Engineer: The target is dihydroneopterin aldolase from Candidatus Bathyarchaeota. Its site is mostly helical, with a short strand and some loops, and the binder is a 63-residue minibinder.

Target sequence: MGRIDPAKKYFDPSITDRERAIFEGGITLGAIYHQFVGIPITKNKKLAKILEKVITETMKIQPYKTDVKVRINLKKLKKSGKTPYSYETLKGEHLDVKVKTSYGKAKAILRMRYIPKLNYTLMYVEKVTPKKP

Starting binder: HRSSVREGVEESFKNSADFAHDFLREIAAELIKRPDDYSDEEIFKLYKPAVLRSAAEHGFRFS

Folding the sequences together gives this model.
Amino acid sequence: MGRIDPAKKYFDPSITDRERAIFEGGITLGAIYHQFVGIPITKNKKLAKILEKVITETMKIQPYKTDVKVRINLKKLKKSGKTPYSYETLKGEHLDVKVKTSYGKAKAILRMRYIPKLNYTLMYVEKVTPKKP
Amino acid sequence: HRSSVREGVEESFKNSADFAHDFLREIAAELIKRPDDYSDEEIFKLYKPAVLRSAAEHGFRFS
Repeated sequence: MGRIDPAKKYFDPSITDRERAIFEGGITLGAIYHQFVGIPITKNKKLAKILEKVITETMKIQPYKTDVKVRINLKKLKKSGKTPYSYETLKGEHLDVKVKTSYGKAKAILRMRYIPKLNYTLMYVEKVTPKKP
Repeated sequence: HRSSVREGVEESFKNSADFAHDFLREIAAELIKRPDDYSDEEIFKLYKPAVLRSAAEHGFRFS
């Protein structure tokens, strides 16, 4: 839990610490998706690793984030490489994200990743503790 | 497509998320065109401010 939360009074008073931890993680998943989907990328591993580090460092600044891990999966990209006029754009299927939050006594783990059985990049709550009051 | 900043200051407030995303896209495009022109540190320093600008609309707050 943050020691002081001046925003709490704006939330519905029935919102639990569990619900708040989940909500704050969802904001971070949404922020990552909206910022990065659509940017140019190639199979350049150096650029991808630096971008992963930038995303991680910048998203951890948001409140209640205890960890952010990002992997950019380059396997589905073509080897068109370094041409200035031939590149792909980052899609949700390239992102594998884990966000951990803490609010009060609650902790949450959220994911954004491609789910082969769904053929879709899913944002979801993987775990939240404590389970129930 | 960046729009002109000089005439669009007030318009830029309406379109700040789109502008911030376009700026990040342009940085990414430059880096993939000329990856060998930049050290790892320079690449980081180009990406980081662009990402922070793009994130501002998502309630950037003290942790």

Analyst: Every structure and outcome here comes from computation, with nothing measured in a lab. Each round mutates the incumbent, the best binder so far.

Engineer: What does V51R do in the binder's third helix?

Analyst: It ranks about level, so the starting design stays. Val51 rests against the target's Phe36, Val54 and Thr58, whereas arginine finds no steady partner. The pose shifts and other contacts drop away, which leaves the level outcome unexplained.

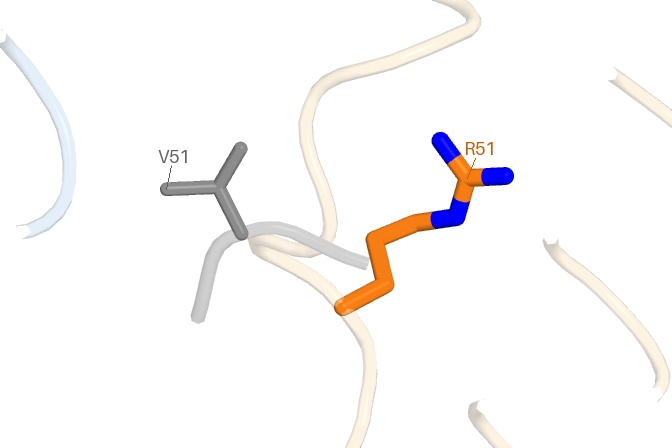
V51R, with the old binder laid onto the new pose: old side chain gray, new one orange, and no target residue (blue in other close-ups) near enough to draw. These views use one predicted model apiece and draw its polar contacts as dashes; the discussion ignores those that don't recur across predictions.

Engineer: And R25N, in the second helix?

Analyst: Predicted binding is essentially unchanged, and the mutation is not kept. Asparagine lies against the target's Ile39 and Pro40, as arginine does.

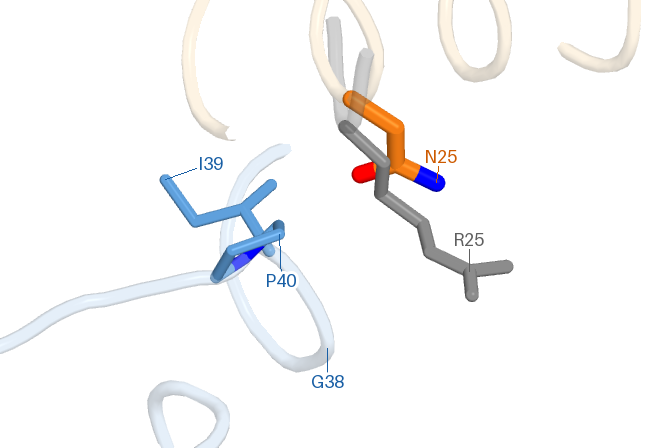
R25N beside the target's Gly38, Ile39 and Pro40.

Engineer: What about S63N, at the binder's C-terminus?

Analyst: It roughly ties with the incumbent, which stays. Serine only grazes the target's Ile61, Gln62 and Pro63, while asparagine hydrogen-bonds to the Ile61 backbone. Binder Ala55 loses its backbone hydrogen bond to target Gln35, perhaps offsetting that gain.

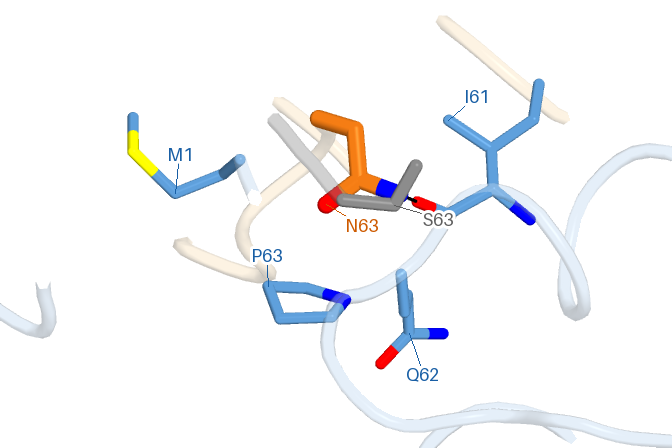
S63N with the target's Ile61, Gln62 and Pro63.

Engineer: How does F60Y fare, in the loop after the third helix?

Analyst: It ranks far higher and becomes the incumbent. Phenylalanine has no lasting target contact, but tyrosine settles against the target's helical Ile27 and Ala31. The added hydroxyl gives the ring a polar tip, which may help seat it there.

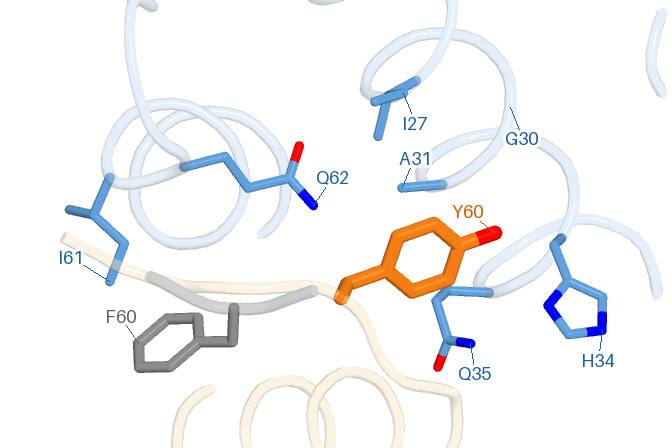
F60Y among target residues including Ile27, Ala31 and His34.

Engineer: What happens with S54A, in the third helix?

Analyst: Predicted binding is much weaker. Ser54 hydrogen-bonds to target Gln35, which alanine, lacking the hydroxyl, can only touch. Binder Ala55 also loses its hold on Gln35, and binder Tyr60 leaves target Ile27, suggesting that the serine steadies its surroundings.

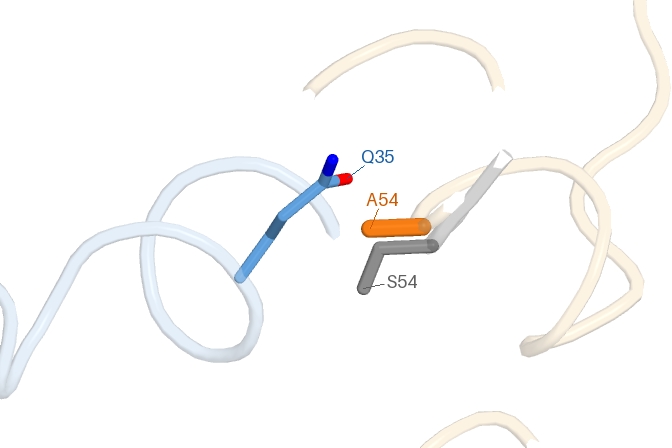
S54A next to the target's Gln35.

Engineer: And K48Y, on the same helix?

Analyst: This scores far above the incumbent and is carried forward with F60Y. Lysine merely brushes the target's Val54, Glu57 and Thr58; tyrosine lies against Glu57 and Thr58, and binder Tyr60 gains contact with target His34. A rigid ring probably covers this stretch of target helix better than a flexible chain.

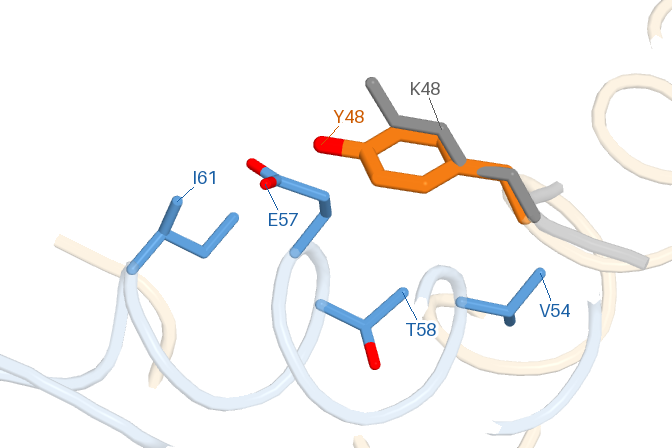
K48Y with the target's Val54, Glu57, Thr58 and Ile61.

Engineer: What does R25N do with both tyrosines present?

Analyst: Here it ranks lower. Arg25 spans the target's Ile39 and Pro40, but asparagine now reaches only Pro40. The lost contact may explain the drop, although binder Phe44 picks up target Ile50. A mutation that is neutral in one design can cost something in another.

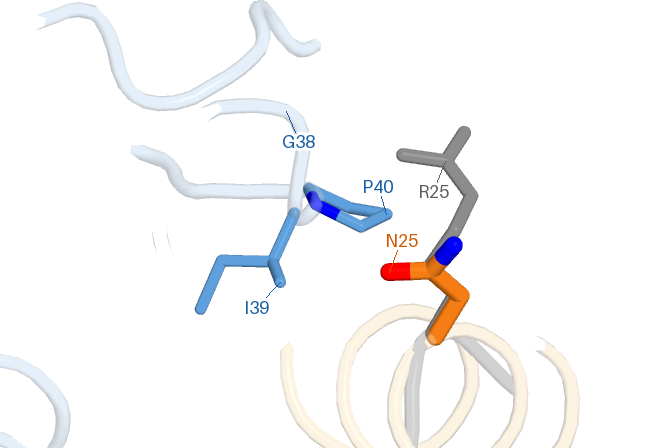
R25N near the target's Gly38, Ile39 and Pro40.

Engineer: How about L52I, in the third helix?

Analyst: The ranking hardly moves, and leucine stays. Leu52 touches the target's Thr58 and Ile61, while isoleucine, branched nearer the backbone, keeps only Thr58. Reaching Ile61 from this position appears to matter little.

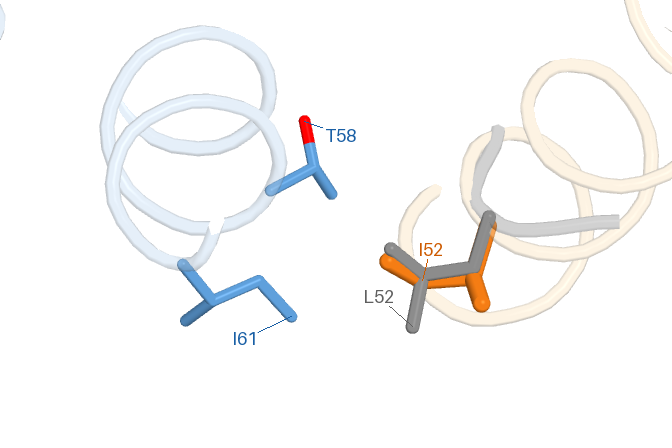
L52I beside the target's Thr58 and Ile61.

Engineer: And F62V, in the terminal loop?

Analyst: That is expected to hurt. Phe62 leans on the target's Ile61 and Gln62, whereas valine just skims Ile61. Both are hydrophobic, but valine seems too short to replace the ring.

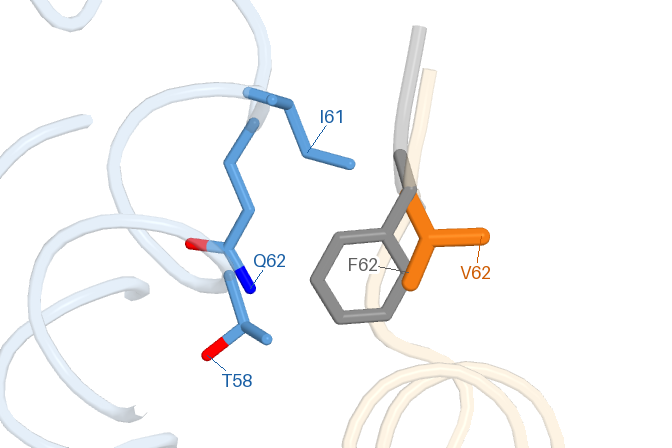
F62V with the target's Thr58, Ile61 and Gln62.

Engineer: What comes of H58D, late in the third helix?

Analyst: It scores below the incumbent. Aspartate preserves the hydrogen bond to target Gln35 but gives up histidine's packing against target His34, as does binder Tyr60. The histidine ring apparently contributes a surface that hydrogen bonding alone does not replace.

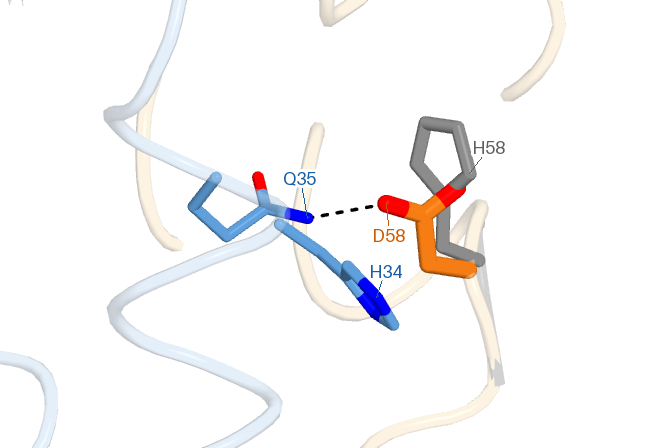
H58D alongside the target's His34 and Gln35.

Engineer: What about P35R, in the loop between the second and third helices?

Analyst: It ranks far lower. Proline has only faint contact with the target's Asn44, Lys46 and Leu47, and arginine with Asn44 alone. Distant contacts rearrange: binder His21 and His58 gain some, while binder Tyr60 loses its packing and hydrogen bond with target His34. Proline restricts the backbone, so it may serve to position the helices.

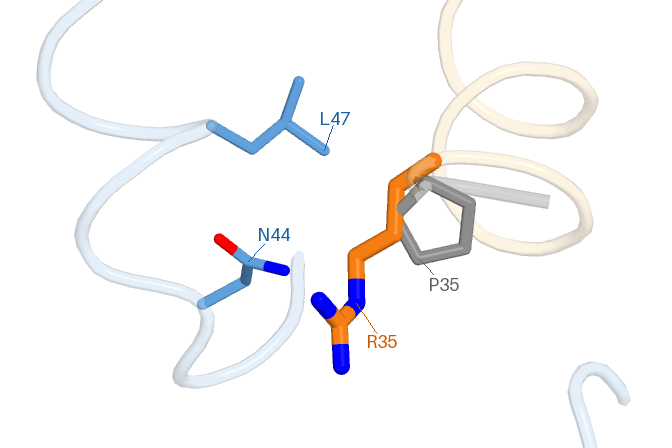
P35R near the target's Asn44 and Leu47.

Engineer: How does the round with F44W go?

Analyst: Predicted binding is far weaker. From the third helix, both rings meet the target's Lys53, Val54 and Glu57, so the local contacts do not explain it. Binder Tyr60 does lose its grip on target His34, hinting that the bulkier ring disturbs the fit farther along.

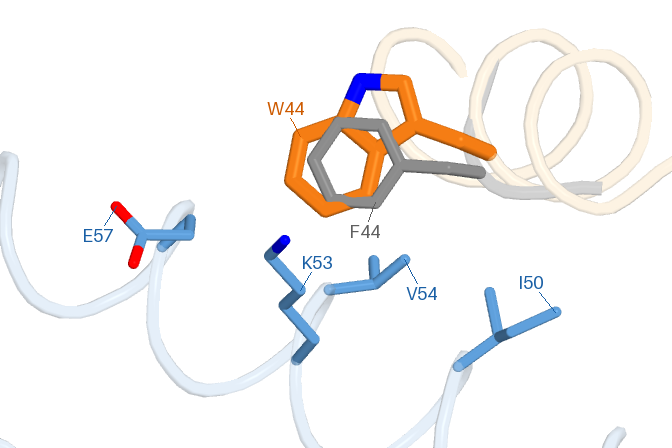
F44W facing the target's Ile50, Lys53, Val54 and Glu57.

Engineer: And Y47L, about a turn along that helix?

Analyst: Leucine ranks lower. Tyr47 covers the target's Leu51 and Val54, and the shorter side chain retains only Val54. Reach across this hydrophobic patch is the likely difference.

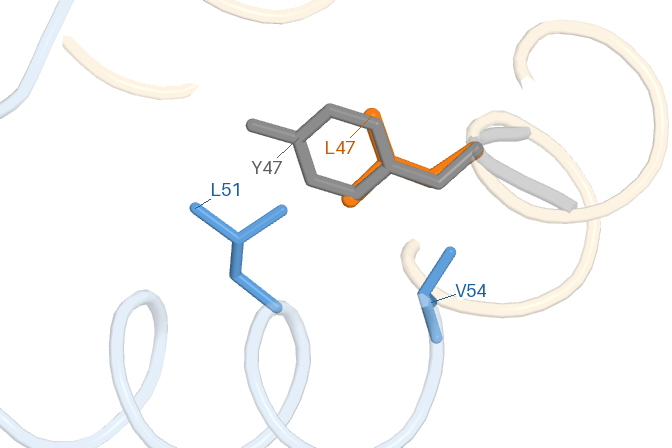
Y47L with the target's Leu51 and Val54.

Engineer: What does S54E do?

Analyst: It is expected to hurt considerably. Glutamate touches target Gln35 without serine's hydrogen bond. Binder Leu24 and Val51 gain contacts with Gln35, but binder His21 and Ala55 lose their hydrogen bonds to it. A longer, charged side chain seems to upset this polar network.

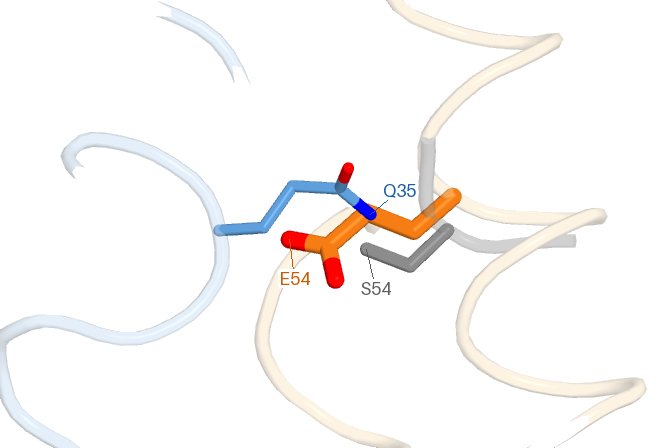
S54E beside the target's Gln35.

Engineer: How about D40W, early in the third helix?

Analyst: The design scores far below the incumbent. Asp40 forms a salt bridge with target Lys46 and touches target Ile50. Tryptophan keeps Ile50 but trades the bridge for contact with the target's Lys53 and Glu57, and binder Phe44, Tyr47 and Tyr48 each lose some packing. Both the missing charge and the added bulk could be responsible.

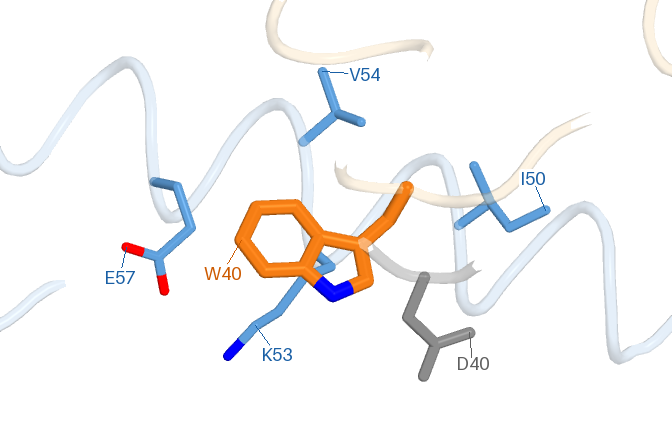
D40W, with the old binder laid onto the new pose, by the target's Ile50, Lys53, Val54 and Glu57.

Engineer: And A55G, in the same helix?

Analyst: Glycine ranks much lower. The backbone hydrogen bond to target Gln35 survives, but alanine's packing there goes, along with binder His58's hydrogen bond to it. Binder Phe62 gains the target's Thr58 and Met59, evidently without compensating. Glycine's flexibility may also loosen the helix.

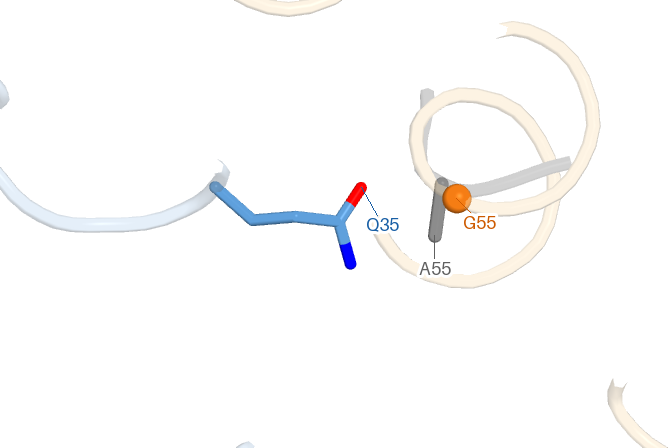
A55G next to the target's Gln35.

Engineer: What is the outcome for S54N?

Analyst: Predicted binding is much weaker. Asparagine hydrogen-bonds to target Gln35, as serine does, yet binder Ala55 loses its packing there and binder His58 its hydrogen bond. The bond from binder Tyr60 to target His34 goes too. The extra size probably crowds these neighbours.

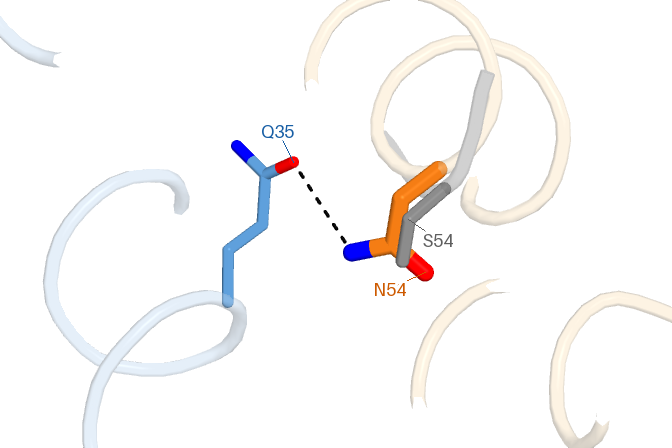
S54N with the target's Gln35.

Engineer: What about I43T, in the third helix?

Analyst: It scores far below the incumbent. Ile43 nestles against the target's Leu47 and Ile50, while threonine holds only Ile50, and binder Tyr60 loses its packing with target His34. A smaller, more polar residue is presumably a poor match for this greasy patch.

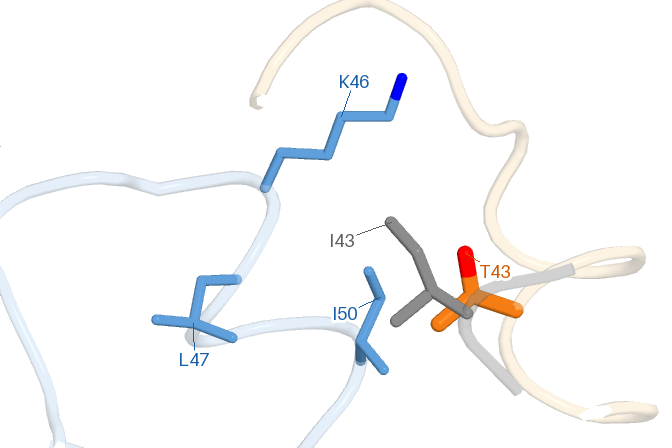
I43T among the target's Lys46, Leu47 and Ile50.

Engineer: And S54R?

Analyst: Arginine is expected to hurt badly. Where serine simply hydrogen-bonds to target Gln35, arginine also bonds to its backbone and lies against it. However, binder His21 loses its contacts with Gln35, and binder Ala55 its backbone hydrogen bond. Taken with alanine, glutamate and asparagine, this suggests the position needs both small size and a hydrogen-bonding group.

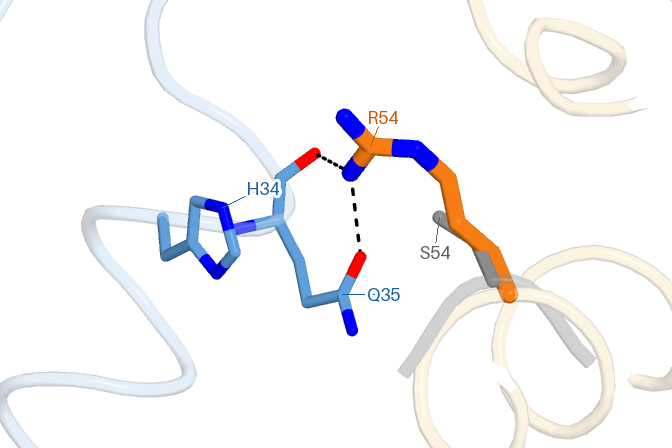
S54R beside the target's His34 and Gln35.

Engineer: Which design comes out best overall?

Analyst: F60Y/K48Y, which ranks far higher than the start and has a confidently predicted interface.

Final binder: HRSSVREGVEESFKNSADFAHDFLREIAAELIKRPDDYSDEEIFKLYYPAVLRSAAEHGYRFS

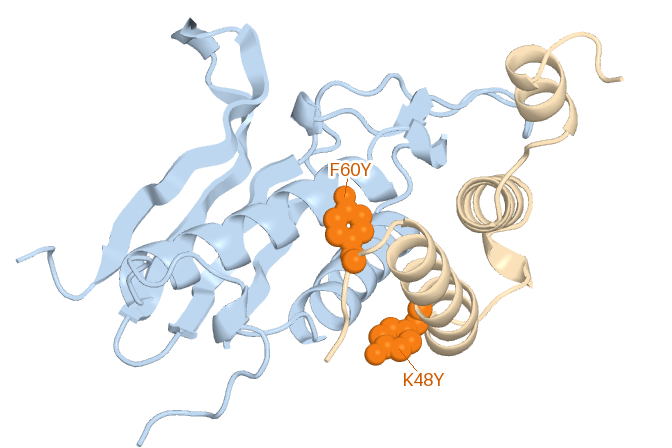
The whole final complex, target pale blue and binder pale orange, with the F60Y/K48Y side chains as orange spheres.

Engineer: So what does this target want from a binder?

Analyst: The predictions favor tyrosine at binder position 60, against the target's Ile27, Ala31 and His34, and at position 48, against its Glu57 and Thr58. Around target Gln35 they favor a closely fitted polar network from binder His21, Ser54, Ala55 and His58.

Along the target helix, they favor binder Asp40 paired with target Lys46, followed by hydrophobic packing from binder Ile43, Phe44 and Tyr47. At the edges, they prefer the binder's long Arg25, aromatic Phe62 and rigid Pro35. Binder positions 51, 52 and 63 each tolerate the one substitution tried, without gain.

The changes to avoid are replacing the binder's Ser54 or Pro35, putting glycine at 55 or tryptophan at 40 or 44, and shortening the side chains at 43, 47, 58 or 62. Extra contacts at one position count for little in these predictions when its neighbours lose theirs.